Interviewer: The target is a growth inhibitor from the Terrabacteria group: MMISSKPSIGDIWLAWVEFADHPNVGKVRPVVVIDVQNDTCTVVAAKITSKNLEVDSSGKCIPILDWATYGLRRPSYIRLDQKLELSFEKLLRDAPIGRLSRIYLDVISDALNNL

The starting nanobody, numbered sequentially along its chain, is: EVQLLESGGGEVQPGGSLRLSCAASGFPVSLAFMSWYRQAPGKQREWVSTIRRSGSTIYAESVKGRFTISRDNAKNTLYLQMSSLRAEDTAVYYCAAMIFESTGDGIWGPPGRKYWGQGTLVTVKP

Co-folded model of the target and the binder:
């Protein structure tokens, strides 16, 4: 029997994320866990993107400069303007692909307090 | 065409057991993330358990230790063995399959679709 890891704050997971206008259709993408609700088996997460986005003057995209150390394969950004509530089964694989350092968690916390 | 057909629901006394089945067609269950969800009257649908492609299993806290998810790849069938049933387990139970296209980057977005069965009713008498 395989044992699955429980999600923790700072984890980077591959997640099933549904499209906003198309229930039951979605894609796999990396997310950062920013809160965990064990009683409801849900997390609050922020999307990670590698796509070239229009410049966001609000400052809600945090670049991950050392992306390879967290298991990402491309330069990536944390999107704090699009938080998701995900139940645990939407966190794919048996374990996170990486875990953010304390420095990033502090940056994220500061950014969320100023939204 | 993807189809999921649940069976095995019924009435049971508190402390009793039931085994739910979900016969799948149109895809092999071993290549999907297979899940059970449930919906009690007046409540939102909630996740119960998942068996991943790897065979690893995960359970909602409310059912851990009482329910066991499994699959039989030869019969293309998903199961939920329920024991120590309680009144709060009364719900319509749904089988779900999350299936991804093979053409995407596994980190950056193969598209996918979730499919649902029609549900089977489990009633635990007060």

Designer: All structures and binding outcomes here are computational predictions, and none has been measured.

Interviewer: What does R52N do in the binder's CDR2?

Designer: It is expected to hurt badly. R52 forms a salt bridge with target D94, rests against R93, and hydrogen-bonds to S4 and the backbones of L91 and R93. Asparagine is shorter and uncharged, so it probably cannot span that network. The mutant has no reliable predicted pose, and the start remains the running best.

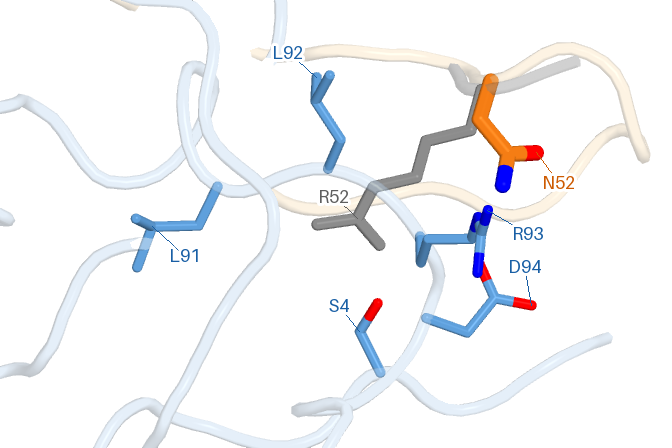
R52N is overlaid on the earlier pose near target S4, L91, R93 and D94, with the old side chain gray, the new one orange and target residues blue. The close-ups each come from a single predicted structure, whose polar contacts are dashed; the description keeps to bonds found in a majority of the models.

Interviewer: What about R52W+P110F+P111D+R113L?

Designer: Together they are expected to hurt a great deal. Besides replacing R52, they alter three CDR3 residues: P110 lies against target V28, P111 grazes target G26 and K27, and R113 rests on target V25. No dependable pose emerges, and the blame cannot be divided among the swaps.

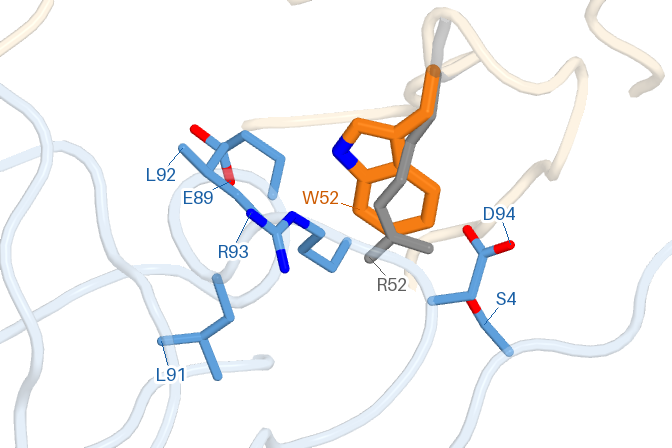
R52W is overlaid on the earlier pose near target S4, E89, R93 and D94.

Interviewer: And R52D alone?

Designer: This too is expected to hurt severely. The model cannot place the mutant with confidence, but the swap would put a negative charge where arginine paired with target D94. Aspartate also cannot donate hydrogen bonds to backbone carbonyls as arginine can.

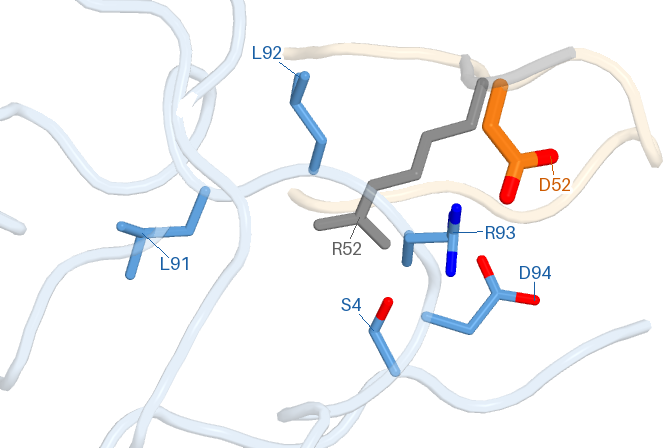
R52D is overlaid on the earlier pose beside target L91, R93 and D94.

Interviewer: How does G112S fare in CDR3?

Designer: It is expected to hurt, though less drastically. G112 makes a backbone-to-backbone hydrogen bond with target G26. Serine could make that bond in principle, so the loop may need glycine's small size or conformational freedom. The mutant's pose is too uncertain to confirm this.

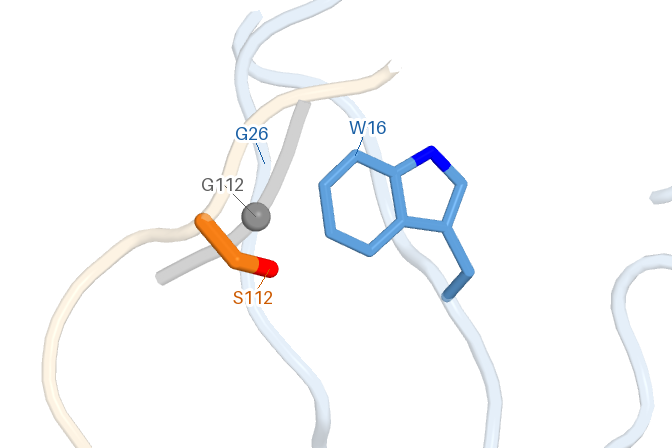
G112S is shown with target W16 and G26.

Interviewer: What happens with M98H, in the same loop?

Designer: It is expected to hurt substantially. The flexible, nonpolar M98 lies against target W16. A rigid, more polar histidine may fit that aromatic surface poorly, although there is no trustworthy pose to inspect.

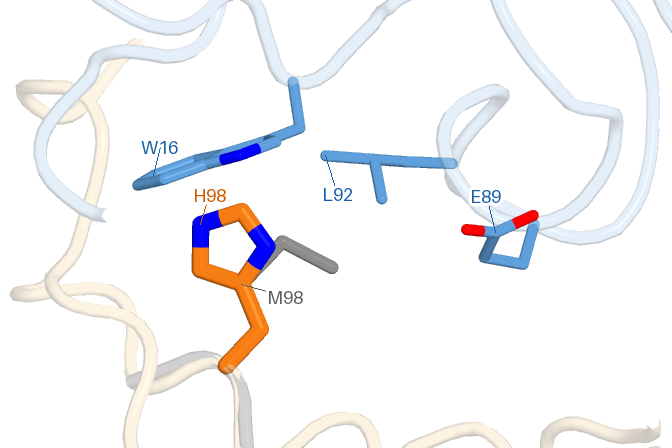
M98H is overlaid on the earlier pose near target W16, E89 and L92.

Interviewer: And R113N?

Designer: That swap is expected to hurt sharply, so the start is still the running best. R113 leans on target V25, a reminder that arginine offers a long hydrocarbon stretch as well as a charge. Asparagine may be too short to replace it, but its contacts cannot be reliably predicted.

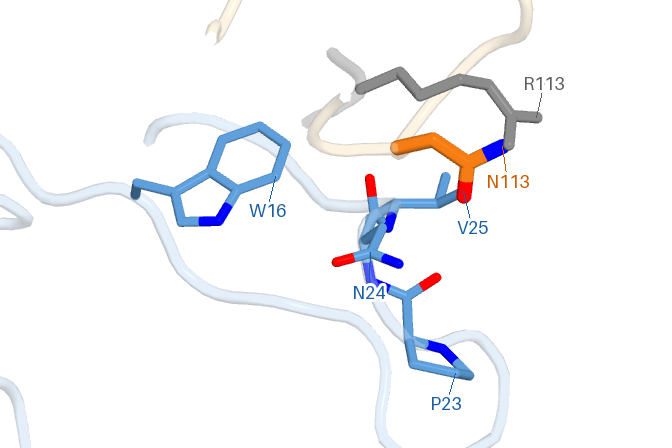
R113N is overlaid on the earlier pose beside target P23, N24 and V25.

Interviewer: What does W108G do in CDR3?

Designer: It is expected to help, and it becomes the running best. W108 sits against target P30, T49, S50 and R74, whereas glycine only brushes target K27. Elsewhere, binder P111 gains contact with target F19, and binder G109 loses its backbone hydrogen bond to target V28. Those contacts do not readily explain a gain. Perhaps this version of the loop settles more comfortably without the bulky ring.

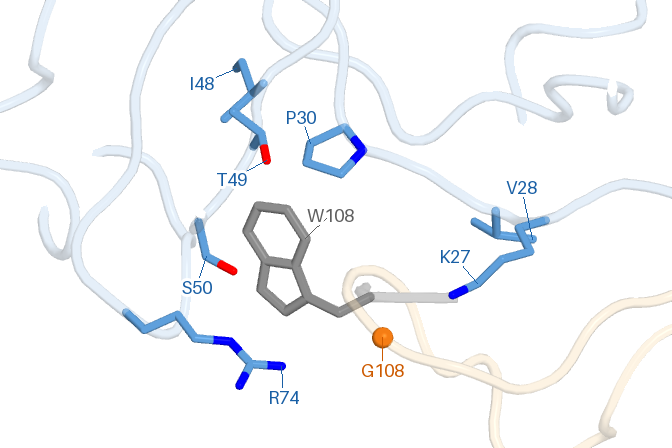
W108G is shown with target K27, P30, T49, S50 and R74.

Interviewer: With W108G carried forward, what about S56D in CDR2?

Designer: It is expected to hurt heavily. S56 touches target M2 and hydrogen-bonds to target D94. Aspartate gives up both interactions and presses its negative charge against that same acidic residue. Repulsion is the likely problem, and a new contact between binder I107 and target S50 does not make up for it.

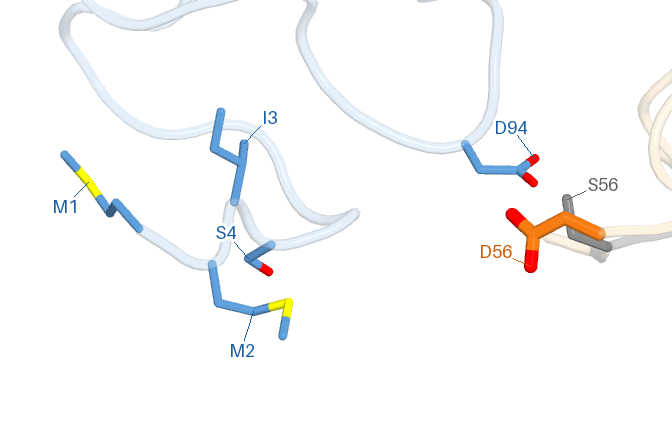
S56D is shown with target M2, S4 and D94.

Interviewer: What is the prediction for F33K in CDR1?

Designer: Lysine there is expected to hurt greatly. F33 makes a hydrophobic contact with target L92, and the mutant has no convincing pose. A charged side chain is probably a poor substitute for a ring covering leucine.

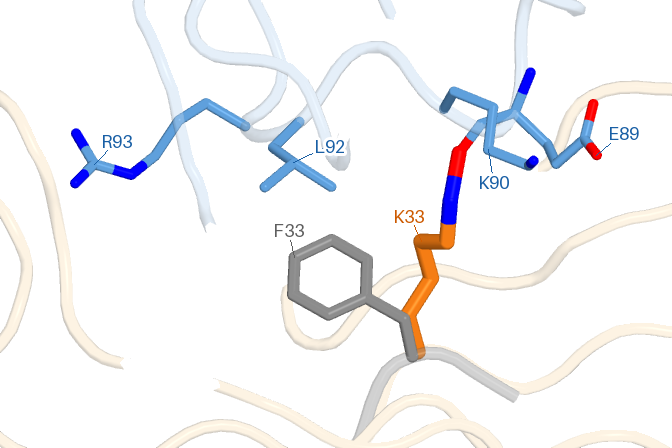
F33K is shown with target E89, K90, L92 and R93.

Interviewer: How about G106D in CDR3?

Designer: This one is expected to help, and it joins W108G in the running best. Glycine only skims target L14 and V28, while aspartate forms a salt bridge with target R93. The neighboring binder D105 also gains a salt bridge and a backbone hydrogen bond to that arginine. Around target E89, binder Y37 gains packing and binder T50 loses it. The benefit plausibly comes from matching an acidic stretch of loop to a positive patch.

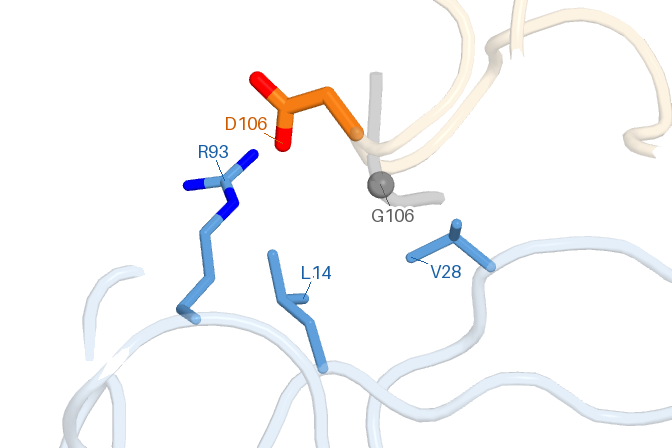
G106D is shown with target L14, V28 and R93.

Interviewer: What does P110V do on that background?

Designer: It is expected to hurt, so proline stays. In the running best, P110 has no consistent target contact. Valine nestles against target V28 and makes a backbone hydrogen bond with it, having the amide hydrogen that proline lacks. Binder I107 also reaches target L72, but binder P111 loses target F19. The contacts alone do not explain the setback, though the loop's rearrangement may carry a cost.

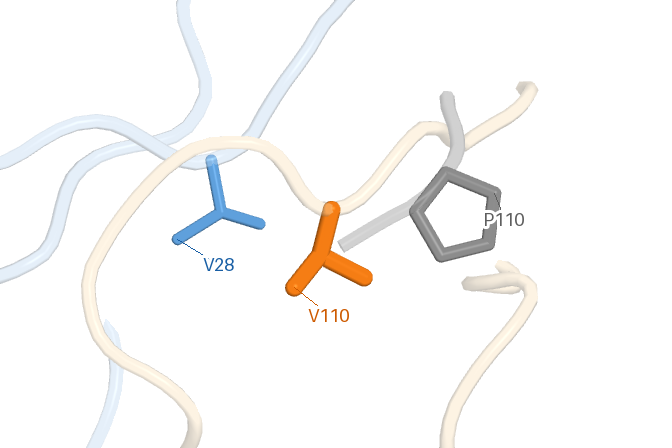
P110V is shown beside target V28, with the old binder overlaid on the new pose.

Interviewer: And R52N+F100M+P111W+G112T?

Designer: The set is expected to hurt badly. It replaces the arginine paired with target D94, the phenylalanine against target W16, V28 and L92, the proline on target F19, and the glycine bonded to target G26. No credible pose results. R52N was very damaging by itself in the starting design and might suffice here, but the other swaps' effects are not separated.

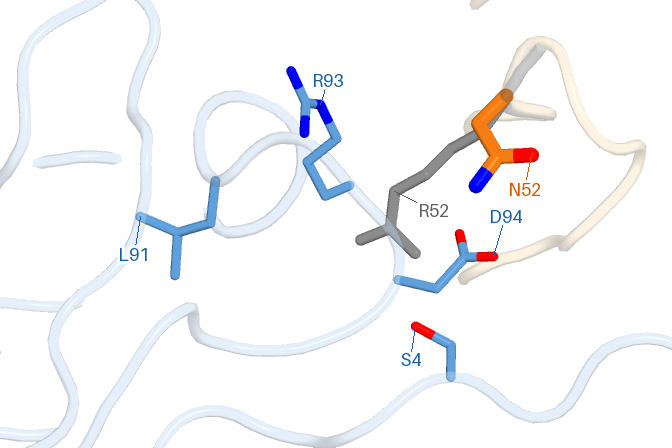
R52N is overlaid on the earlier pose near target S4, L91, R93 and D94.

Interviewer: How does M98R compare with the running best?

Designer: It is expected to hurt by a wide margin. Arginine keeps methionine's contact with target W16 and adds a hydrogen bond to the backbone of target E89. However, the binder's framework residues Y37 and W47 lose packing against target E89 and F88, respectively, and binder D105 loses its backbone hydrogen bond to target R93. Taken with M98H, this suggests that position 98 needs a nonpolar side chain.

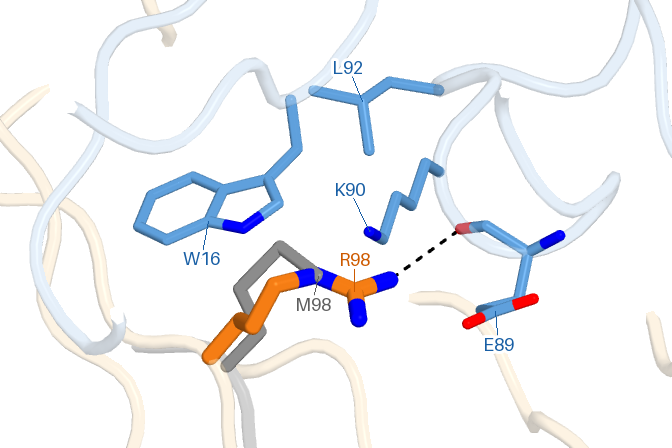
M98R is shown with target W16, E89, K90 and L92.

Interviewer: What about D106E?

Designer: It is expected to make little difference, and the running best keeps D106. Glutamate loses the salt bridge to target R93, making only glancing contact with it and with V28, while binder P111 gains contact with target K27. That particular bridge therefore seems dispensable, and the negative charge may matter more than the exact pairing.

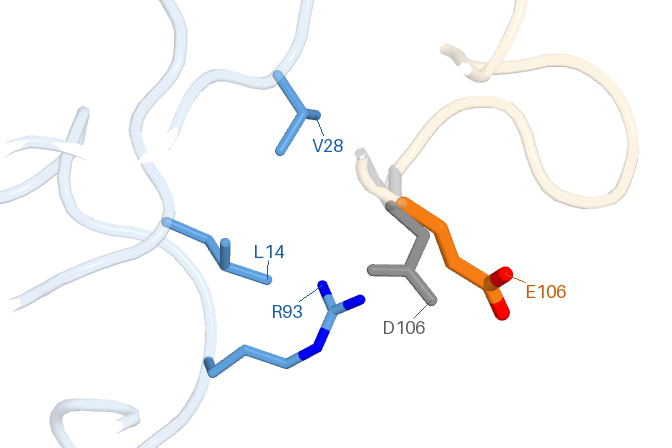
D106E is shown with target L14, V28 and R93.

Interviewer: What comes of M98L+F100L+G108W+P110V?

Designer: The combination is expected to help greatly, and it becomes the running best. Binder L98 keeps the contact with target W16 and adds target L92, while binder L100 holds on to target W16 and V28 but gives up L92. Positions 108 and 110 had no stable contacts beforehand. Now W108 settles against target L14, P30, L72, R73 and I97, and V110 makes a backbone hydrogen bond with target V28.

Their neighbors shift as well. Binder D106 forms a salt bridge with target R73, binder D105 loses its bonds to target R93, and binder I107 trades target P30 for V28 and L92.

Removing W108 was favorable earlier, and P110V alone was unfavorable, so context appears to matter. The tryptophan now occupies a different, more hydrophobic patch than it did at the start. The swaps may cooperate to seat the loop, and none can take the credit alone.

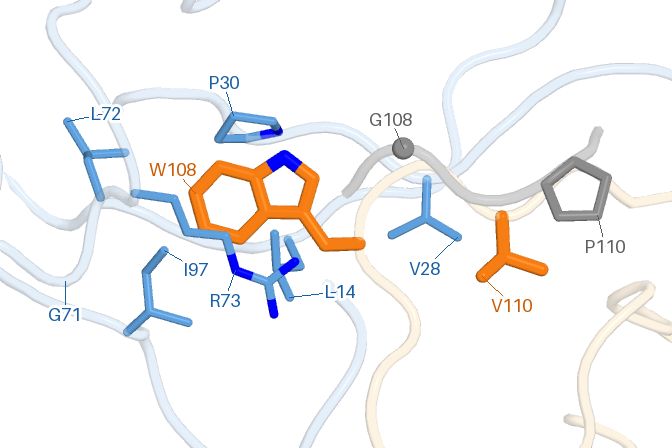
G108W+P110V is shown with target L14, V28, P30, L72, R73 and I97, with the old binder overlaid on the new pose.

Interviewer: From there, what does S56I do?

Designer: It is expected to leave binding about the same, so serine stays. Isoleucine exchanges the contact with target M2 and the hydrogen bond to target D94 for packing against target S4 and D94. Since that hydrogen bond appears replaceable, the harm from S56D more likely comes from its charge.

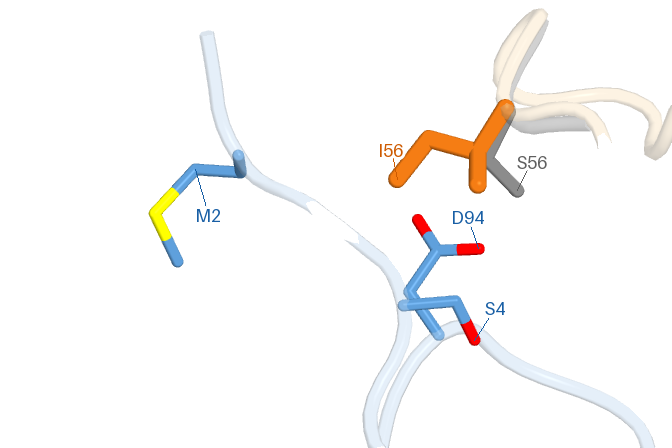
S56I is shown with target M2, S4 and D94.

Interviewer: Which design is best overall?

Designer: It is the start with M98L+F100L+G106D+P110V, with W108 back in place. It has a confidently modelled interface and is predicted to bind far better than the start.

Its sequence is: EVQLLESGGGEVQPGGSLRLSCAASGFPVSLAFMSWYRQAPGKQREWVSTIRRSGSTIYAESVKGRFTISRDNAKNTLYLQMSSLRAEDTAVYYCAALILESTGDDIWGVPGRKYWGQGTLVTVKP

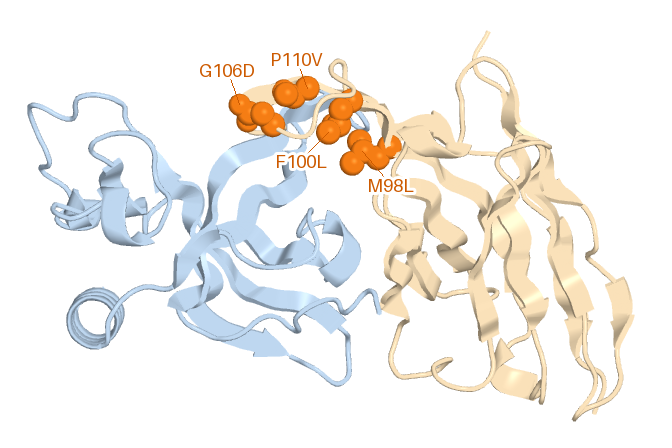
The whole final complex is shown with the target pale blue, the binder pale orange and the side chains that differ from the start as orange spheres.

Interviewer: What does this target want from a binder?

Designer: In CDR2, the predictions favor arginine at 52, reaching target D94, S4 and the nearby backbone, with an uncharged residue at 56. They also favor nonpolar cover for target W16, V28 and L92, supplied by binder F33, L98, L100 and I107. The binder's framework adds Y37 and W47 around target E89, though no mutant tests those positions.

In CDR3, they favor an acidic residue at 106 near the target's arginines, and W108 with V110 when these accompany the two leucines. Binder G109, V110, G112 and K114 bond backbone to backbone along target V28, G26 and N24. Within that stretch, glycine at 112 and the long arginine at 113 look worth keeping.

The predictions argue against replacing R52, putting a negative charge at 56 or lysine at 33, and placing polar or charged side chains at 98. They also favor judging loop swaps in combination, because a residue that is expected to hurt in one setting can belong to the best design in another.